What a nanobody needs to hold a small bacterial protein

Our target is a DUF4844 domain-containing protein from Flavobacterium, and the binder is a nanobody of 121 residues. Every structure here is computed, and each verdict on binding comes from a score predicted for the modelled interface, not from a measurement.

The target's sequence: MSKKEDLIIKLLELKSGCKFERNESLFYSGISDNALKMHLNKLLNNSIDDFIFKIKNGADKIEFQKLIEKGVNQFNSFNLDTEERERICLYYEEIMDIIKLESSDGILNKWMYGFDF

The nanobody we start from: QVQLVESGGGLVQAGGSLRLSCAASGRTDGIRPMGWFRQAPGKEREFVAVVRWFDGSTDYAHSVKGRFTISRDNAKNTVYLQMNSLKPEDTAVYYCAVIVRGFDRPYELYWGQGTQVTVSS

Here is the predicted structure of the unmutated complex.
């Protein structure tokens, strides 16, 4: 079994999971609006598919980081509060953990907090 | 590394009040939600309340809503839990918790040592 297949299996497990649900261990209230929850889940799953594609075609650190940036920017058209934006960042950190990417090199923090320092 | 120090626990009669405090120290940049969990003997640790750093929004477990109020002092990196109308079922060890995130990690969750709250009938 290739190491690529193992990473893809883990990403598919994340894709199939129920996301944006209440999770008290993360201090996350969940999204009560089912239409919004389904929409955000679809956007995150599209992003997961992008990572799967890049794994199959061989990607480096910078290419994965560009996918993170593309992924979080999908959510800019929503009026999301801090809690939702934090949860989204945690999903991308979970993706990073799966694919063995140690850092977004500031992409998540910039998107989350708007740092221009 | 973050250190959390709880205080304010004790023995109180049913219907009484207590105020818990939790002070965060150490590496506190990037602190996000802070909150409280509790664990009664023989039971799993359960969520009580949370306050979020940037917008101050709060959330509560159903069992304490309307009786407990969480607040924070941003200048002191301290969160408070005002517990009113206490019931014997509120008896537990109360744990402070905080999420602190570094660049190279998915998230870091830190727990305090806990403070005992005992509500007598």
């Amino acid at each position: 079994m290739s190491k690529k297949e193992d990473l893809i299996i883990k990403l598919l497990e994340l894709k199939s999971g129920c996301k944006f649900e209440r999770n008290e261990s993360l201090f996350y209230s969940g999204i009560s609006d089912n239409a919004l929850k389904m929409h955000l889940n679809k956007l995150l799953n599209n992003s997961i598919d992008d990572f799967i594609f890049k794994i199959k075609n061989g990607a480096d650190k910078i290419e994965f980081q560009k996918l993170i940036e593309k992924g979080v920017n999908q959510f800019n058209s929503f009026n999301l509060d801090t809690e939702e934006r934090e949860r989204i960042c945690l999903y991308y950190e979970e993706i990073m953990d799966i694919i063995k990417l140690e850092s977004s090199d500031g992409i998540l923090n910039k998107w989350m907090y708007g740092f221009d320092f | 590394q973050v250190q959390l120090v709880e205080s304010g626990g004790g023995l109180v009669q049913a219907g009484g009040s207590l105020r818990l405090s939790c002070a965060a120290s150490g590496r506190t940049d990037g602190i996000r939600p802070m909150g409280w969990f509790r664990q009664a003997p023989g039971k799993e640790r359960e969520f009580v309340a949370v306050v979020r750093w940037f917008d101050g929004s709060t959330d509560y477990a159903h069992s304490v809503k309307g009786r407990f109020t969480i607040s924070r002092d941003n200048a002191k990196n301290t969160v408070y839990l005002q517990m009113n109308s206490l019931k014997p079922e509120d008896t537990a060890v109360y744990y402070c918790a905080v999420i602190v995130r570094g660049f190279d990690r998915p998230y870091e969750l830190y727990w305090g040592q806990g403070t005992q709250v005992t509500v007598s009938s």

How does this starting design sit on the target? The modelling gives no placement we can trust, so we cannot say which of its residues touch what. It is our first baseline. Each trial changes one or two residues of the current baseline, and a change is kept only if the prediction improves. Numbers run sequentially along each chain.

Begin in CDR1, the first binding loop. What happens if Met34 becomes leucine, M34L? Predicted affinity is lower, so the baseline stays as it was. Both side chains are greasy and similar in size, and neither version settles into a reliable pose. With no dependable contacts before or after, the model offers no explanation.

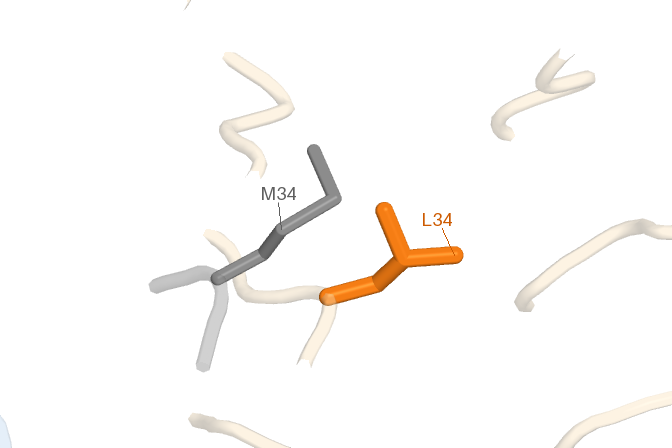
Close-up of M34L, with the old side chain in gray and the new one in orange; target residues would be blue, but none is close enough to be drawn. Here and below, any dashes link polar atoms that lie close in one sampled model; the text follows the consensus of the predictions, so the two can differ.

Now move to CDR3, the third loop. What does Y107L do, trading an aromatic ring with a hydroxyl for a plain greasy chain? It comes out behind in the prediction, and the baseline is unchanged. Again neither version has a trustworthy pose, so the contacts cannot tell us why Leu107 does less well than Tyr107.

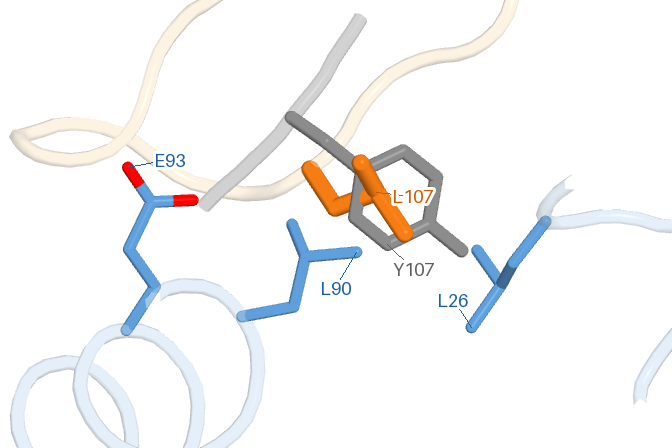
Close-up of Y107L, with Leu26, Leu90 and Glu93 of the target.

Suppose two neighbours in CDR3 change together: P106V and Y107R. What then? Predicted affinity rises by a large margin, and the pair becomes the new baseline. A confident pose appears. The binder's Val106 nestles against the target's Cys89, Leu108, Asn109 and Met112, while its backbone hydrogen-bonds with Glu93 and Tyr113. Arg107 forms a salt bridge with Glu86, rests on Leu26 and Leu90, and hydrogen-bonds through its side chain to the backbone of Leu26. A positive charge facing an acid plausibly helps, but the two mutations arrived together, so neither can claim the gain.

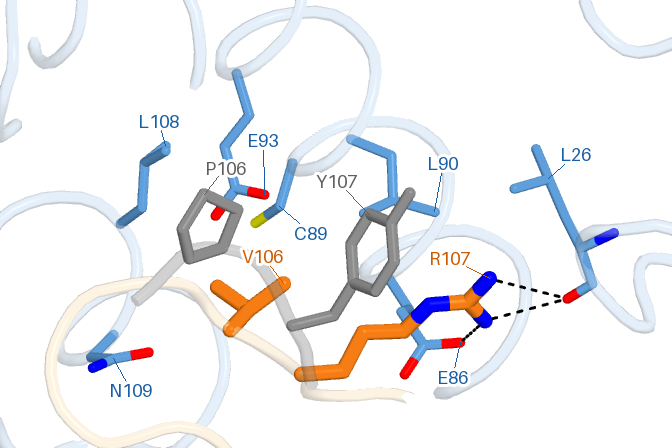
Close-up of P106V and Y107R, the old binder laid onto the new pose, with Leu26, Glu86, Cys89, Leu90, Glu93, Leu108 and Asn109 of the target.

Next, another CDR3 pair: I99D and R107S. Does the interface tolerate an acid at 99 and a small polar residue at 107? The predicted effect is strongly negative, and the baseline stands. Before the change, Ile99 lay against the target's Phe27, and Arg107 held Glu86 and Leu26. Afterwards the confident pose is gone. Losing a greasy contact and a positive charge at once may be the reason, though the trial cannot say which loss matters more.

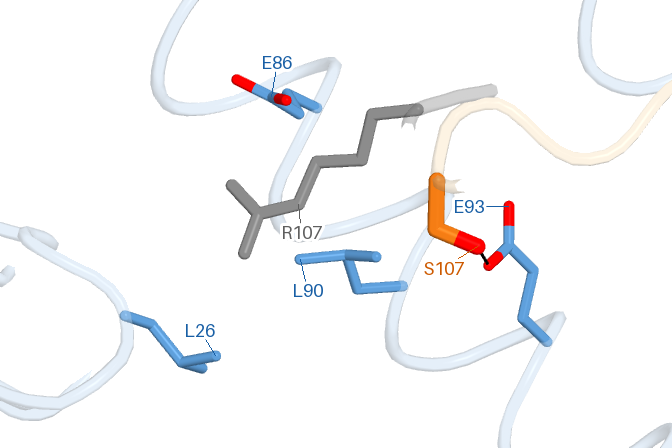
Close-up of R107S, with Leu26, Glu86, Leu90 and Glu93 of the target.

Turn to CDR2, the second loop. Arg52 makes a salt bridge with the target's Glu83, and its side chain hydrogen-bonds to the backbone of Phe27. Can an uncharged chain, R52M, stand in? It is expected to hurt badly, and Arg52 is retained. The model no longer finds a dependable pose. Methionine has no charge to offer Glu83, which is a likely part of the cost.

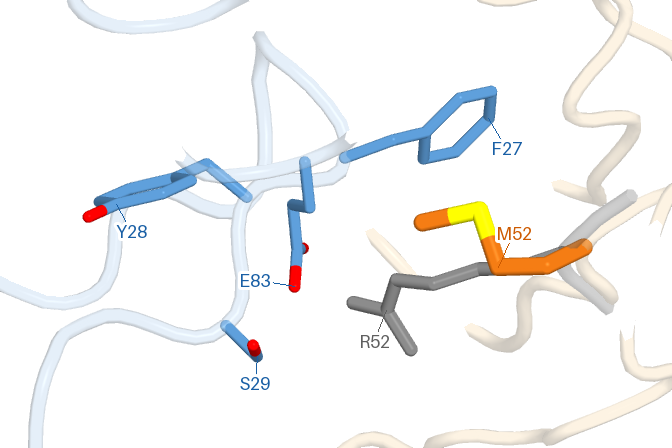
Close-up of R52M, the variant laid onto the earlier design's pose, with Phe27, Tyr28, Ser29 and Glu83 of the target.

What about the residue next door, with W53Y swapping one aromatic side chain for a smaller one? It comes out ahead in the prediction, by a clear but not large step, and Tyr53 joins the baseline. Yet neither Trp53 nor Tyr53 keeps a steady contact with the target, and the neighbouring Phe54 even loses its touch on Thr82. The contacts do not explain this gain.

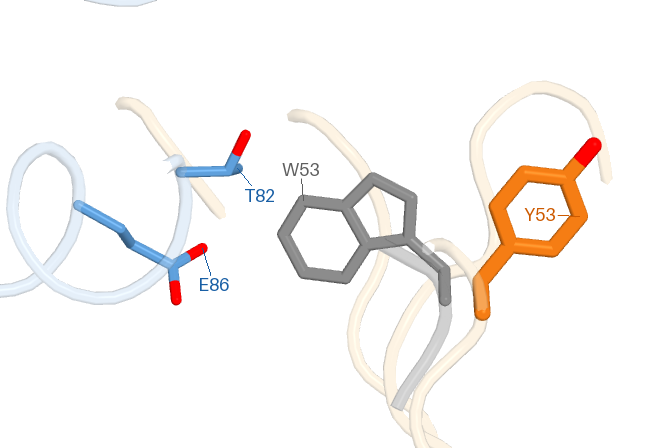
Close-up of W53Y, with Thr82 and Glu86 of the target.

Back in CDR3, Arg101 lies against two aromatic residues of the target, Tyr113 and Phe117. Would a short, greasy valine, R101V, do as well there? Predicted affinity falls a long way, and the baseline keeps Arg101. The confident pose disappears with the mutation. Valine is much shorter than arginine, so it probably cannot cover the same aromatic surface.

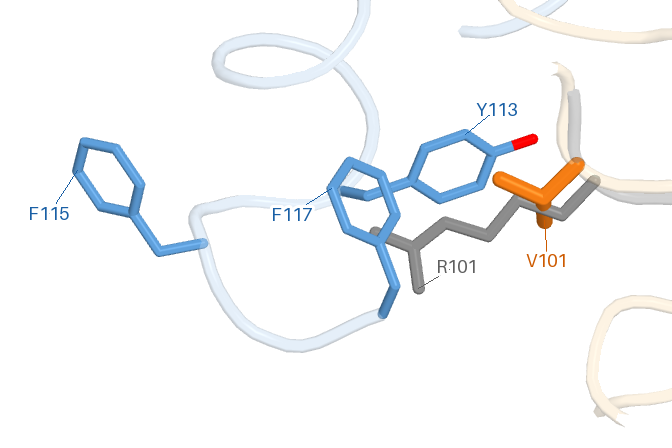
Close-up of R101V, with Tyr113, Phe115 and Phe117 of the target.

And if the next residue, which has no side chain to speak of, gains a long charged one, G102K? This too is expected to hurt a great deal, so Gly102 stays. In the baseline it only brushes the target's Asn109 and Phe117; with lysine, no reliable pose remains. The added bulk may be hard to fit where a glycine sat so close to the target.

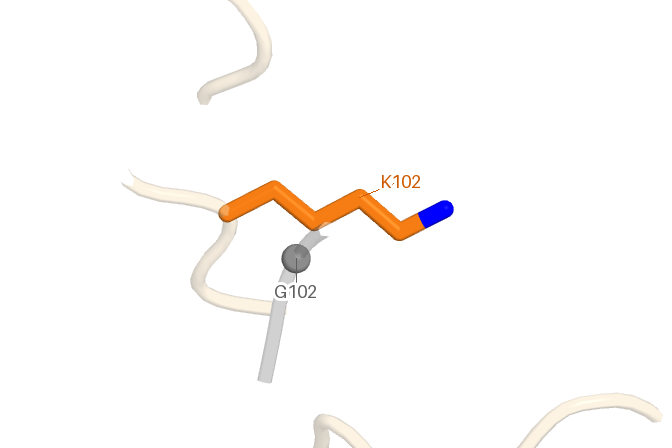
Close-up of G102K, with no target residue close enough to be drawn.

In CDR2, Val50 rests on the target's Phe27. What does V50K bring, putting a charge on that spot? Predicted affinity is lower, and the baseline does not move. This is instructive, because Lys50 gains contacts: a salt bridge with Glu83, a hydrogen bond with Ser29, and a side-chain hydrogen bond to the backbone of Phe27, which it still touches. The binder's Asp59 also picks up Ser29. But Arg52 loses its own bond to the Phe27 backbone. Perhaps the two positive chains compete for the same partners.

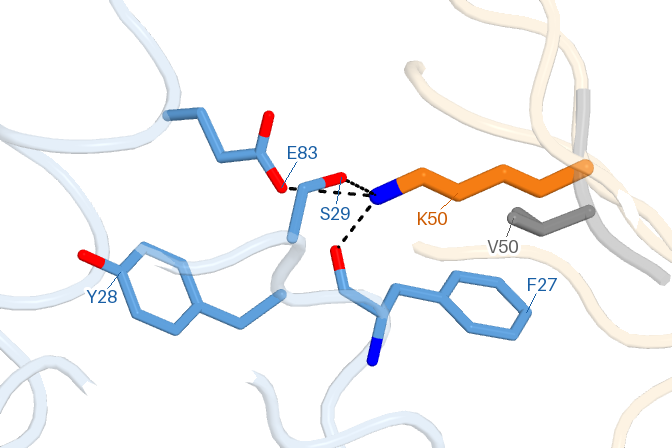
Close-up of V50K, with Phe27, Tyr28, Ser29 and Glu83 of the target.

Return to Arg52, which in this baseline also hydrogen-bonds with Ser29. Might a large aromatic ring serve, R52Y? The predicted effect is negative, and large; arginine remains. As with methionine, the trustworthy pose vanishes. Tyrosine can form hydrogen bonds but carries no positive charge for Glu83, which fits the idea that charge counts here.

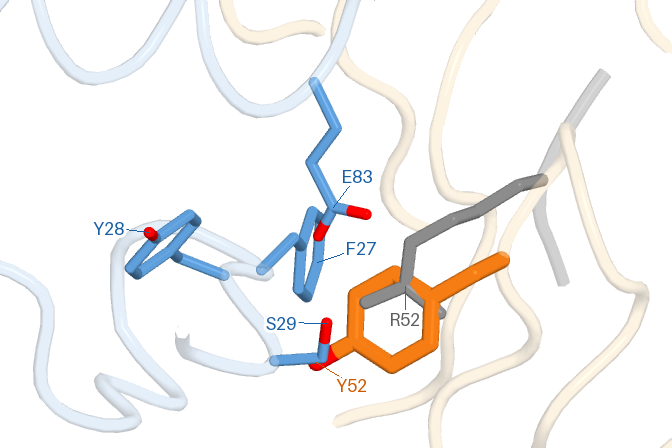
Close-up of R52Y, with Phe27, Tyr28, Ser29 and Glu83 of the target.

Now one mutation in CDR1 and one in CDR2: R32K with V50L. Both are conservative swaps, so do they pass unnoticed? Predicted affinity drops heavily, and neither is kept. Arg32 had a light touch on the target's Thr82 and Tyr113, and Lys32 has nothing steady. Leu50 keeps only a weak hold on Phe27, and the binder's Phe47, Arg52 and Ala97 all lose their contacts with that residue. The slightly larger leucine may disturb the fit around Phe27, but the pair alone cannot assign the blame.

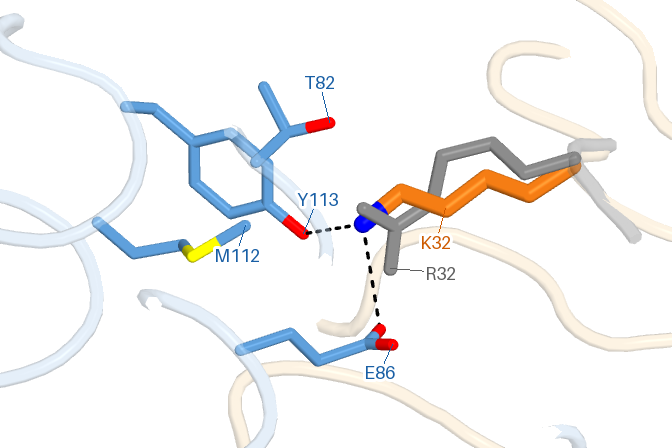
Close-up of R32K, with Thr82, Glu86, Met112 and Tyr113 of the target.

Val106 sits in CDR3 among Cys89, Leu108 and Asn109, its backbone bonded to Glu93 and Tyr113. Would a bigger greasy residue, V106F, fill the space better? It lands far behind in the prediction, and valine stays. No confident pose survives. Phenylalanine is just as greasy but much larger, so size is the likelier problem.

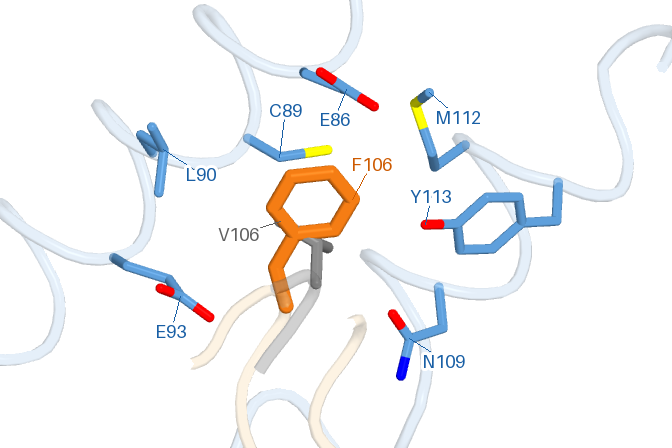
Close-up of V106F, with Glu86, Cys89, Leu90, Glu93, Asn109, Met112 and Tyr113 of the target.

In CDR1, Gly35 lightly meets Phe27. What if it becomes lysine, G35K, with the acidic Glu24 of the target nearby? The mutation is expected to hurt severely, and the baseline holds. Lys35 does form a salt bridge with Glu24 and lies on Phe27. Meanwhile Phe37 loses Ser25, Phe47 loses Phe27, and Arg52 loses its bond to the Phe27 backbone. A long side chain in place of none probably pushes these neighbours out of position.

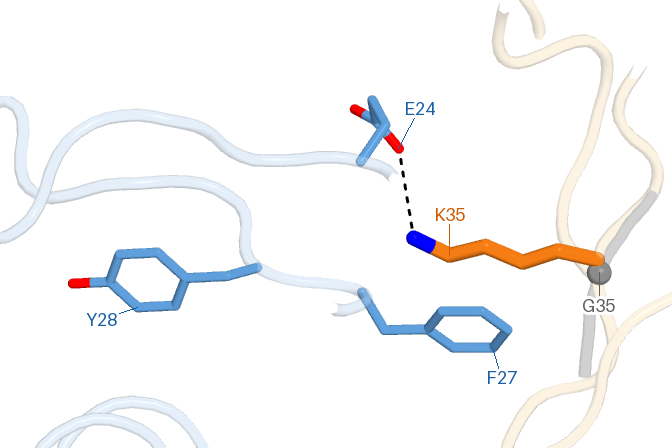
Close-up of G35K, with Glu24, Phe27 and Tyr28 of the target.

Can we learn what R32K does by itself? Yes: predicted affinity is lower, though the drop is smaller than when V50L came with it, and Arg32 stays. The modelled contacts look the same, a light touch on Thr82 and Tyr113 either way. Charge is preserved too, so the contacts leave this loss unexplained.

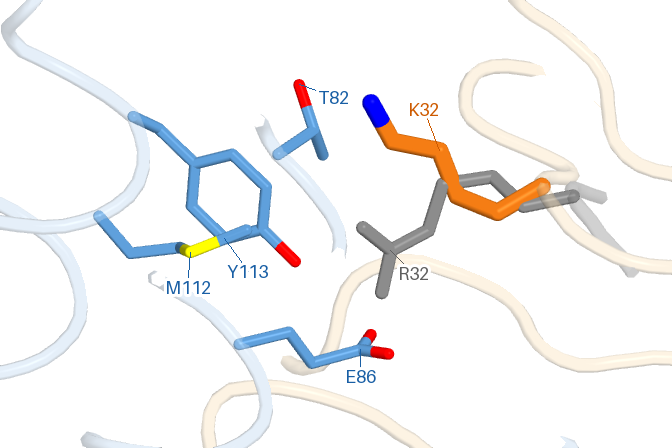
Close-up of R32K on its own, with Thr82, Glu86, Met112 and Tyr113 of the target.

Consider another pair, D59S in CDR2 and R107K in CDR3. Is a lysine at 107 enough, and can Asp59 give up its charge? Predicted affinity falls sharply, and both original residues stay. Asp59 had a salt bridge with the target's Arg22, and Arg107 its links to Glu86 and Leu26; now there is no dependable pose. Serine cannot replace the negative charge, which may contribute, but the share owed to each mutation is unknown.

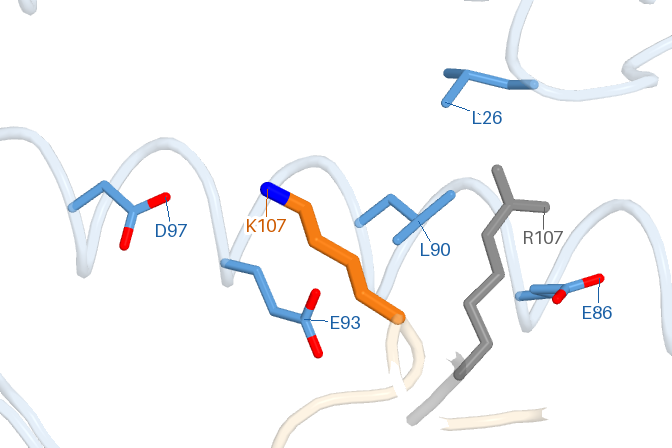
Close-up of R107K, with Leu26, Glu86, Leu90, Glu93 and Asp97 of the target.

If valine does not suit position 101, does a polar residue, R101N? The prediction puts it far behind, and Arg101 is kept. The contacts with Tyr113 and Phe117 go, along with the confident pose. Asparagine is polar but short, so reach again seems a reasonable explanation.

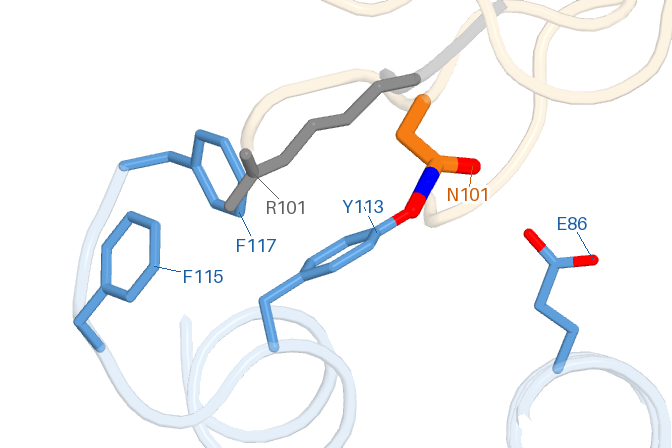
Close-up of R101N, with Glu86, Tyr113, Phe115 and Phe117 of the target.

Pro33 in CDR1 rests on Phe27, with the acids Glu83 and Glu86 close at hand. What does P33K do? Predicted affinity is much higher, and Lys33 enters the baseline. It forms salt bridges with both acids, and its side chain hydrogen-bonds to the backbone of Phe27. Arg52 gives up that backbone bond but now also lies against Glu83; Asp59 gains a hydrogen bond with Ser29, and the backbone of Gly102 one with Asn109. A positive charge beside two negative ones is the likely benefit.

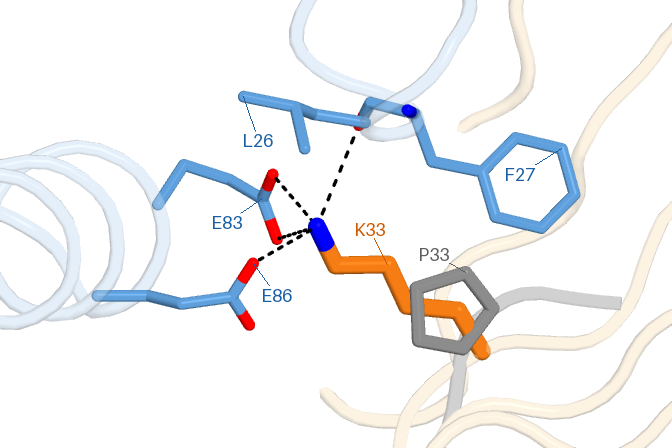
Close-up of P33K, with Leu26, Phe27, Glu83 and Glu86 of the target.

Does R101N fare differently in this new baseline, where Arg101 touches Tyr113 alone? It still comes out behind in the prediction, though by less than before, and the baseline stays. This time the overall pose survives, but Asn101 has no steady contact with the target. The shorter chain probably fails to reach Tyr113.

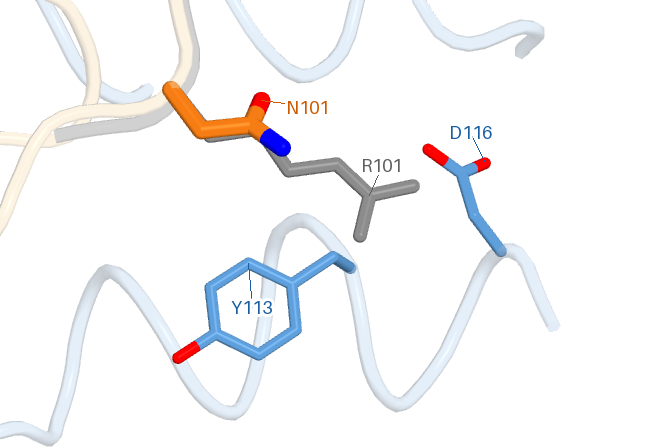
Close-up of R101N in the later baseline, with Tyr113 and Asp116 of the target.

That was the last trial, so the baseline is now the overall best: the starting design plus P33K, W53Y, P106V and Y107R. Its predicted affinity is far above the start, and its modelled interface is confident.

The final sequence: QVQLVESGGGLVQAGGSLRLSCAASGRTDGIRKMGWFRQAPGKEREFVAVVRYFDGSTDYAHSVKGRFTISRDNAKNTVYLQMNSLKPEDTAVYYCAVIVRGFDRVRELYWGQGTQVTVSS

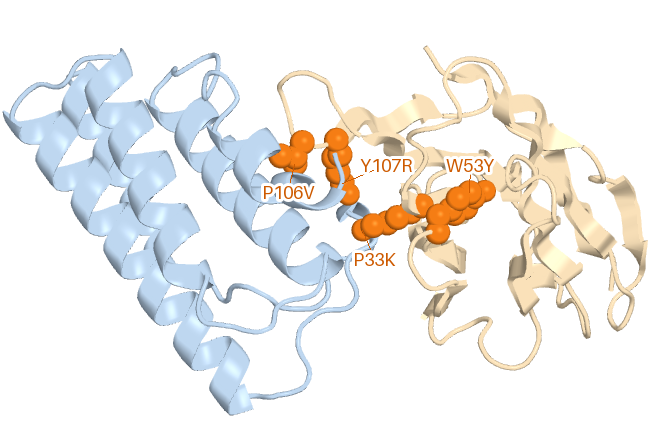
The whole final complex, with the target in pale blue, the binder in pale orange, and the side chains that differ from the start as orange spheres.

So what does this target want from a binder? The predictions favor positive charge facing its acidic helix residues. Lys33 meets Glu83 and Glu86, and Arg52 meets Glu83, where neither methionine nor tyrosine serves. Arg107 meets Glu86, but its replacements were tried only alongside other mutations, so its own weight is uncertain. Arg32 bridges to Glu86 in the final model, and lysine there is predicted to be weaker.

They also favor a greasy patch around the target's Phe27, formed by Phe37, Phe47, Val50, Ala97 and Ile99. Keep Val50: lysine is expected to hurt, and leucine did poorly in a pair. At 106, a compact valine suits the surface near Cys89 and Met112 better than phenylalanine does. At 101, a long arginine reaches Tyr113, where valine and asparagine fall short. Asp59, paired with Arg22, looks worth keeping, though it was never tested alone.

What should be avoided? Long side chains at Gly35 and Gly102, and any new charge that costs established contacts. Lys35 and Lys50 both gained salt bridges, yet both are predicted to weaken binding, whereas Lys33 is predicted to strengthen it. A new contact is worth having only if the rest of the interface can keep its place.